Substitutions in a nanobody against a YCII-related protein

The target is a YCII-related domain-containing protein from Pseudomonadota.

Target sequence: MHSSNWREVMRYFSTFVPDQKTNPLHKPTGAEQEAMGKFVAESIARGEFISGGGFLPLNHGCIVRRTNGKAQVIDGPYVESKELVGGFAMLEYPTREAAIEGAKRFLEVAGDGECVTYAIMSEEECNDAQAAAA

Starting nanobody, numbered sequentially along the chain: QVQLVESGGGLVQAGGSLRLSCAASGRTLSDDVMGWFRQAPGKEREFVAVVDSDGSYTDYAHSVKGRFTISRDNAKNTVYLQMNSLKPEDTAVYYCAVAVALPGGQLSLYWGQGTQVTVSS

Structure prediction before any mutation:
């Protein structure tokens, strides 16, 4: 693999699910907002934060599952701790190690929970995958 | 649903000063992180300055530190960039950005449409 330039900057999609026992959804305190503000400012300054958003609780959304050719809408109640995703971010880091460290810093500010971080295929990697499948 | 409108750009001689403003509508900015970015022709957008929600933390790109000052006036729902000792390499379209903190550790980033700054030698 000699021709790829995407190795120097990787794009990531990350989700955060707060731990409902130790970090239940709440209105942020002034101290929490200040800490998050500083974290965001630093991430923007380093070019690491591209975009992000929040999710309402899943009961404002939906689950549609297709099984044996038939679609079902899965109505609540939902398993709160496993089906809740608090938010997401599109991020850029030079390495997976940097992405891990970024997630650790985020969790220090956002509280207990889980960040699942996916590396996003570049256009070049998508083209390579299509060529390999052919 | 925030909308950001930059103003204050224009043509200025090297060594001069400009003050950019970014006014927000559709949202009160008092809890949000604000920033300025710029994009010169043929170059990627680059970070210029950032300020946190109460103005207590600021940071700057190395190339502008000491010359530019970011500030905010939450009562006017406005963020400013004071640009002093301008150089031709500061020529760019300047964009305001806001990072909106939401419950649950969420964050959304919004951009303005930009204002042109041209510094002549």
């Amino acid at each position: 693999m000699h021709s790829s330039n995407w190795r120097e900057v990787m794009r990531y999609f990350s989700t955060f699910v707060p731990d409902q026992k130790t970090n239940p959804l709440h209105k942020p305190t002034g101290a929490e907002q200040e800490a998050m503000g500083k974290f965001v400012a630093e991430s923007i300054a380093r070019g690491e934060f591209i975009s992000g958003g929040g999710f309402l609780p899943l009961n404002h959304g939906c689950i549609v599952r297709r099984t044996n050719g038939k679609a079902q809408v899965i109505d609540g109640p939902y398993v709160e701790s496993k089906e809740l995703v608090g938010g997401f971010a599109m991020l850029e880091y030079p390495t997976r190690e940097a992405a891990i460290e970024g997630a650790k810093r985020f969790l220090e500010v956002a509280g207990d929970g889980e960040c699942v971080t996916y590396a996003i295929m570049s256009e070049e990697e998508c083209n390579d995958a299509q060529a390999a499948a052919a | 649903q925030v909308q950001l409108v930059e103003s204050g750009g224009g043509l200025v001689q090297a060594g001069g000063s400009l003050r950019l403003s970014c006014a927000a509508s559709g949202r009160t900015l008092s809890d949000d992180v604000m920033g300025w970015f710029r994009q010169a022709p043929g170059k990627e957008r680059e970070f210029v300055a950032v300020v946190d929600s109460d103005g207590s933390y600021t940071d700057y790109a190395h190339s502008v530190k000491g010359r530019f000052t970011i500030s905010r006036d939450n009562a006017k729902n406005t963020v400013y960039l004071q640009m002093n000792s301008l150089k031709p390499e500061d020529t760019a379209v300047y964009y305001c950005a806001v990072a909106v903190a939401l419950p649950g550790g969420q964050l959304s980033l919004y951009w303005g449409q930009g204002t042109q700054v041209t510094v002549s030698s």

Every structure and binding outcome described here comes from computational prediction rather than measurement.

Problem: How would G104W, in CDR3, change the binder's engagement with the target?

Solution: It strengthens predicted engagement. Gly104 only grazes the target's Phe16 and Leu25, whereas Trp104 rests against both, reaches Pro18, Leu84 and Gly86, and hydrogen-bonds to the Asn23 backbone. The large indole probably fills a hydrophobic patch that glycine leaves open. This mutant becomes the baseline.

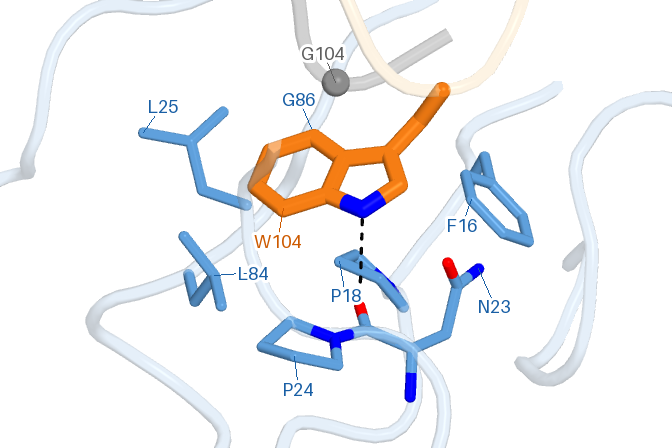
G104W is shown with the old residue gray, the new one orange and target residues blue, including Phe16, Pro18, Asn23 and Leu25. The close-ups each come from a single predicted structure, whose polar contacts are dashed; a bond that most other predictions lack is treated as absent in the text.

Problem: Would V33A, in CDR1, hurt the binder's grip?

Solution: Yes, it is expected to weaken binding. Val33 lies against the target's helical Gly37, Val40 and Ala41, but Ala33 reaches only Val40. Alanine seems too short to cover this face, and the baseline keeps valine.

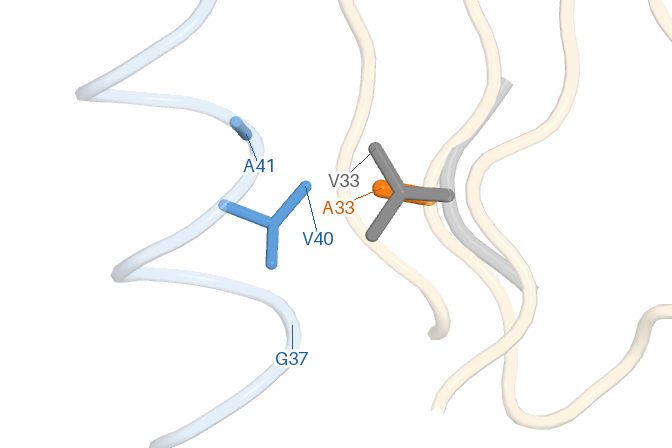
V33A is shown with target Gly37, Val40 and Ala41.

Problem: Does Q106I, in CDR3, make this a weaker binder?

Solution: No, it is predicted to be stronger. Gln106 touches target Gly86 and Gly87 and hydrogen-bonds to the Phe88 backbone. Ile106 gives up that bond, keeps both glycine contacts and adds target Phe16, Gly53 and Leu84. Nonpolar packing apparently outweighs the lost bond, and Q106I joins the baseline.

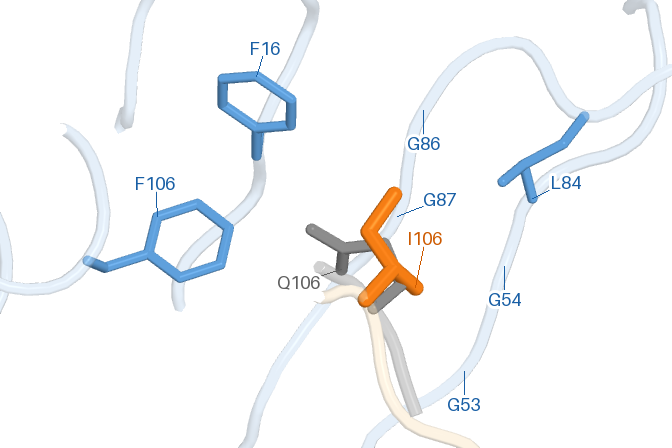
Q106I is shown with target Phe16, Gly53, Leu84, Gly86 and Gly87.

Problem: How would P103S, in CDR3, alter engagement?

Solution: Modelled engagement weakens. Pro103 sits against target Leu25 and Leu84, while Ser103 only brushes the surface. The binder's neighbouring Trp104 also loses target Pro18 and its bond to Asn23. Proline may both supply a nonpolar surface and position the tryptophan. The baseline stands.

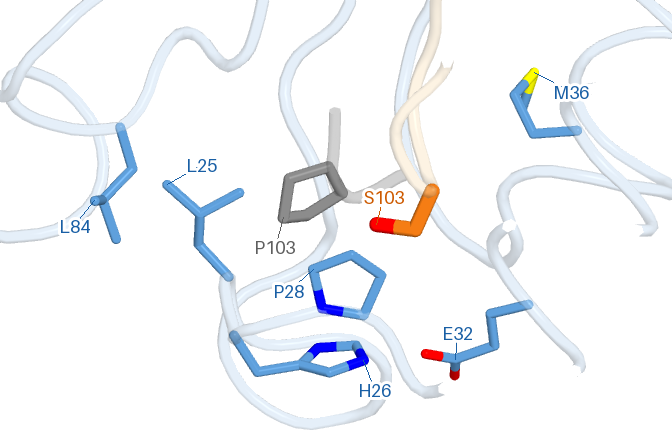
P103S is shown with target Leu25, His26, Pro28 and Leu84.

Problem: Would P103V loosen the binder's hold?

Solution: Yes, predicted binding falls sharply. Val103 keeps target Leu25 but loses Leu84, and binder Trp104 gains target His26 while losing Phe16 and the Asn23 bond. Hydrophobicity alone seems unable to replace the proline ring, which stays.

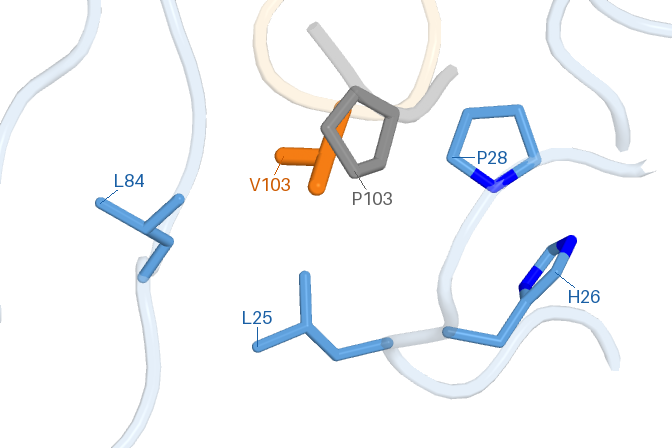
P103V is shown with target Leu25, His26, Pro28 and Leu84.

Problem: Is the binder weaker with L109P, in CDR3?

Solution: Yes, it is computed to be far weaker. Leu109 contacts target Phe49 and Ser51, but the mutant cannot be placed reliably on the target. Proline removes the leucine side chain and a backbone NH, possibly spoiling the fit beside a target strand. Leucine is retained.

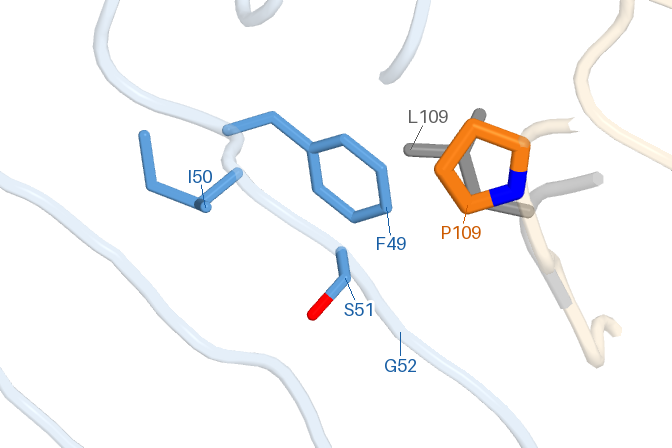
L109P is shown with target Phe49, Ile50, Ser51 and Gly52.

Problem: What would V50Y, in CDR2, do to engagement?

Solution: It greatly weakens predicted engagement. Val50 meets Ala41 on the target helix, whereas the tyrosine mutant has no dependable binding arrangement. There may be too little room for an aromatic ring, and the baseline is unchanged.

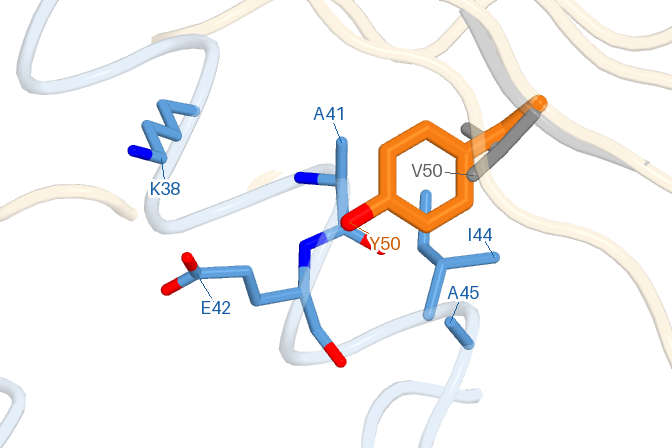
V50Y is overlaid on the earlier design's pose, with target Lys38, Ala41, Glu42, Ile44 and Ala45.

Problem: Would L102P, in CDR3, hurt the grip?

Solution: Yes, binding is expected to be much weaker. Leu102 touches target Leu84, and with proline no trustworthy complex emerges. A distorted loop is plausible, though there are no new contacts to confirm it. The mutant is dropped.

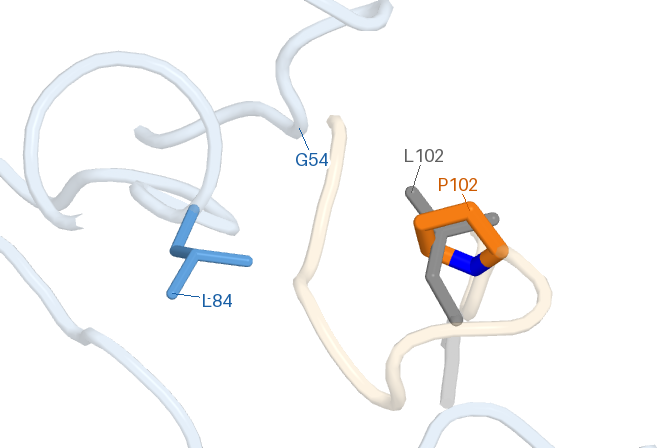
L102P is shown with target Gly54 and Leu84.

Problem: Do A101T and L107P together, both in CDR3, make a weaker binder?

Solution: No, the prediction is a stronger one. Position 101 has no consistent target contact before or after. Pro107, like leucine, touches target Val40 and Phe49 and forms a backbone hydrogen bond with Gly53, while binder Val50 gains target Ile44. These similar contacts explain little. Proline may steady the loop, but neither substitution can be credited alone. Both enter the baseline.

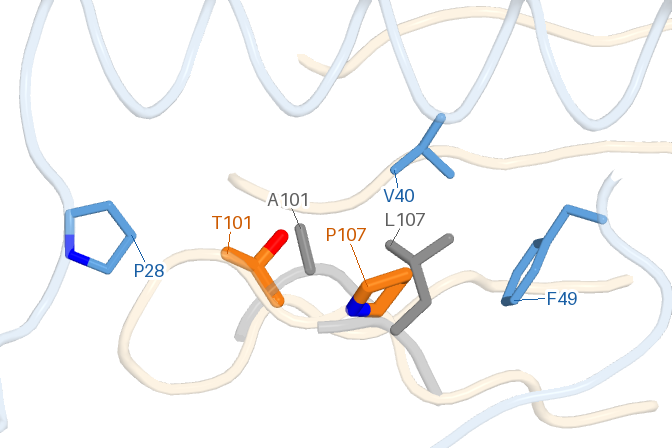
A101T and L107P are shown with target Pro28, Val40 and Phe49.

Problem: How would D31R with V33A, both in CDR1, change engagement?

Solution: They weaken it in the model. Asp31 hardly reaches target Gln33, whereas Arg31 contacts it, hydrogen-bonds to the Gly30 backbone and forms a salt bridge with Glu34. However, binder Ala33 loses target Val40. Since V33A is also unfavourable alone, the new polar contacts may fail to repay lost packing. Neither is kept.

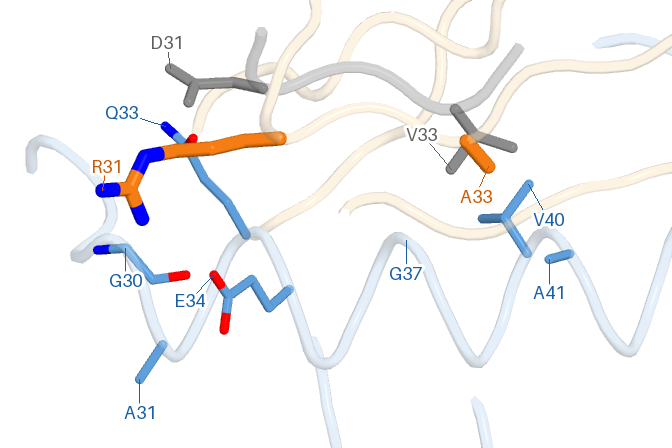
D31R and V33A are shown with target Gly30, Gln33, Glu34, Gly37, Val40 and Ala41.

Problem: Would D31R paired with P103S hurt the binder's hold?

Solution: Yes, predicted binding drops steeply. This time Arg31 only skims target Gly30 and Gln33, so its salt bridge looks unreliable. Ser103 loses proline's contacts with target Leu25 and Leu84, and binder Trp104 loses target Pro24 and Leu84. Disturbed CDR3 packing is a likely contributor. The baseline stands.

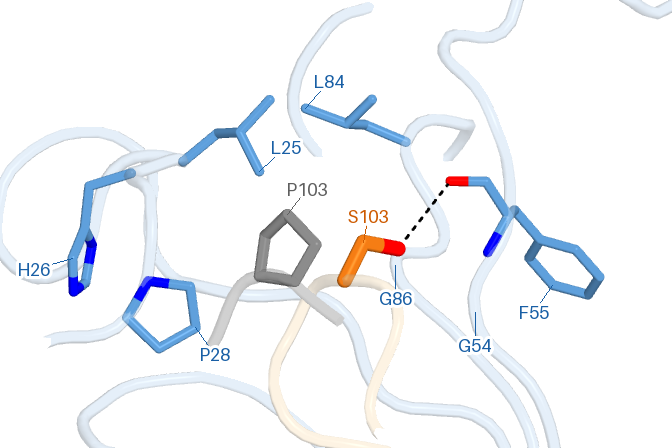
P103S is shown with target Leu25, His26, Pro28, Phe55 and Leu84.

Problem: Does A99L, in CDR3, leave the binder weaker?

Solution: Yes, far weaker by prediction. Ala99 scarcely meets target Val40, and Leu99 presses against both Val40 and Phe49. Yet binder Val33 loses target Val40, and binder Val50 loses target Ile44. The larger side chain may make its contacts by displacing its neighbours. Alanine stays.

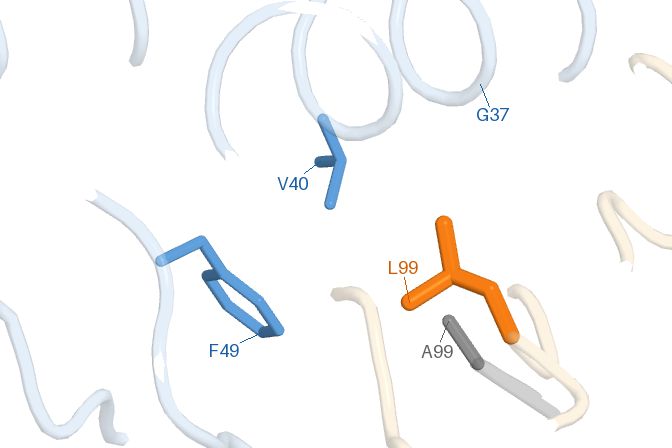
A99L is shown with target Gly37, Val40 and Phe49.

Problem: How would D31E in CDR1 with Y57V in CDR2 affect engagement?

Solution: Computed engagement weakens greatly. Glu31 makes firmer contact with target Gln33 than aspartate does. However, Tyr57 spans target Lys38, Ala41 and Glu42, and Val57 merely grazes Lys38. Losing this cover on the helix is a plausible cause, although neither substitution is tested alone. Both are discarded.

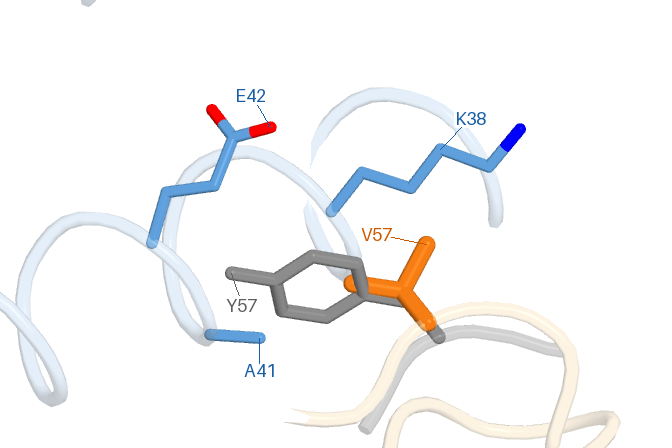
Y57V is shown with target Lys38, Ala41 and Glu42.

Problem: Would P103S alone hurt the grip, now that the baseline carries A101T and L107P?

Solution: Yes, and here the predicted loss is large. Ser103 only brushes target Leu25 and His26, giving up proline's packing against Leu25 and Leu84. Binder Trp104 again loses target Pro24 and Leu84. Serine could therefore account for the earlier result with D31R. Proline remains.

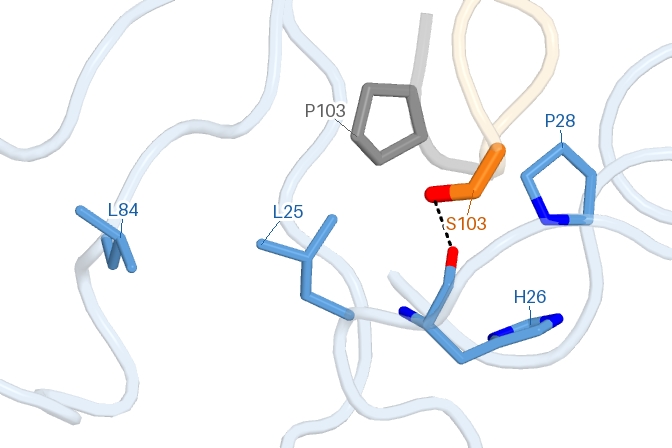
P103S is shown with target Leu25, His26, Pro28 and Leu84.

Problem: Is the binder weaker with P103T and the reversion P107L?

Solution: Yes, it is modelled as much weaker. Thr103 keeps target Leu25 and bonds to the His26 backbone but loses Leu84. Leu107 retains proline's contacts and adds target Met36. Meanwhile binder Trp104 loses target Pro24, Leu84 and the Asn23 bond. This resembles other replacements of Pro103, though the reversion may contribute. Neither is adopted.

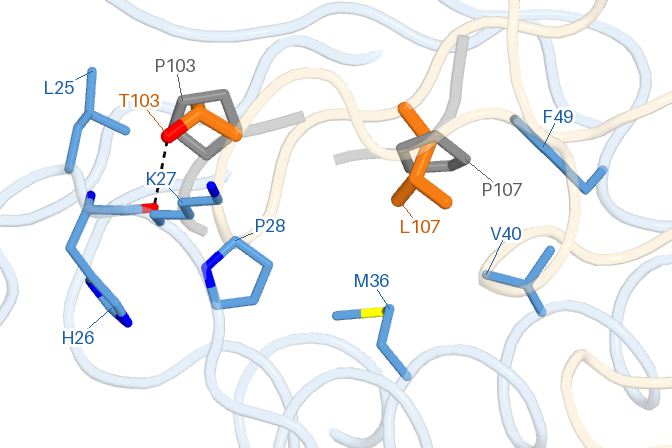
P103T and P107L are shown with target Leu25, His26, Met36, Val40 and Phe49.

Problem: How would P107A change engagement?

Solution: It weakens predicted engagement. Ala107 loses target Val40 and Phe49, and its backbone hydrogen bond shifts from target Gly53 to Gly54. Binder Pro103 also leaves target Leu25 and Leu84, suggesting that the loop slips without enough bulk at position 107. The baseline keeps proline.

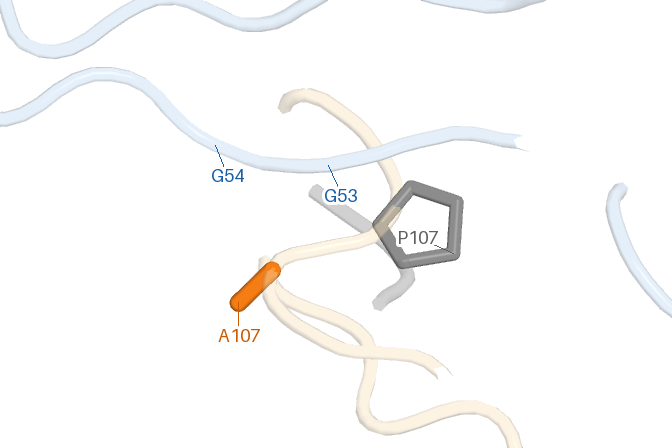
P107A is shown with the old binder overlaid on the new pose, beside target Gly53 and Gly54.

The best design carries A101T, G104W, Q106I and L107P. It is predicted to bind far better than the start, with moderate confidence in the modelled interface.

Final sequence: QVQLVESGGGLVQAGGSLRLSCAASGRTLSDDVMGWFRQAPGKEREFVAVVDSDGSYTDYAHSVKGRFTISRDNAKNTVYLQMNSLKPEDTAVYYCAVAVTLPWGIPSLYWGQGTQVTVSS

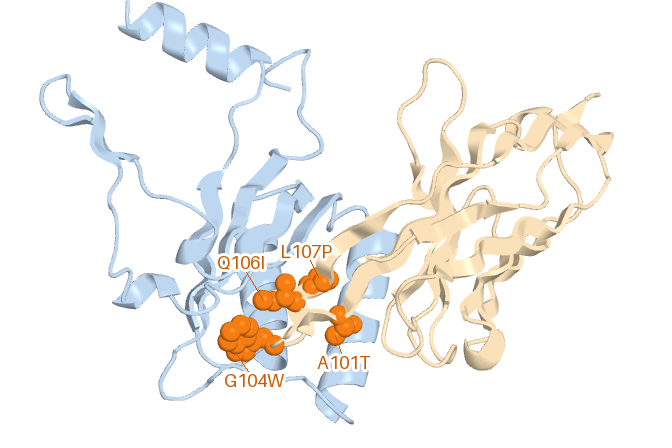
The final complex shows the target in pale blue and the binder in pale orange, with side chains that differ from the start as orange spheres.

The predictions favor a largely nonpolar CDR3. A large aromatic at binder position 104 covers target Phe16, Pro18, Leu25 and Leu84, supported by proline at 103 and a branched hydrophobic residue at 106. Binder Pro107 and Leu109 meet target Phe49 and form backbone hydrogen bonds with the strand at Gly53 and Gly52. Against the target helix from Gly37 to Ala45, the favored binder has compact valines at 33 and 50 and a broad tyrosine at 57, alongside framework Phe37 and Phe47, which are not varied here.

The predictions argue against replacing the binder's Pro103, introducing proline at 102 or 109, shrinking 33 or 107 to alanine, or adding bulk at 50 or 99. They favor preserving the fit along both the target's helix and its hydrophobic patch over adding polar contacts at the edge.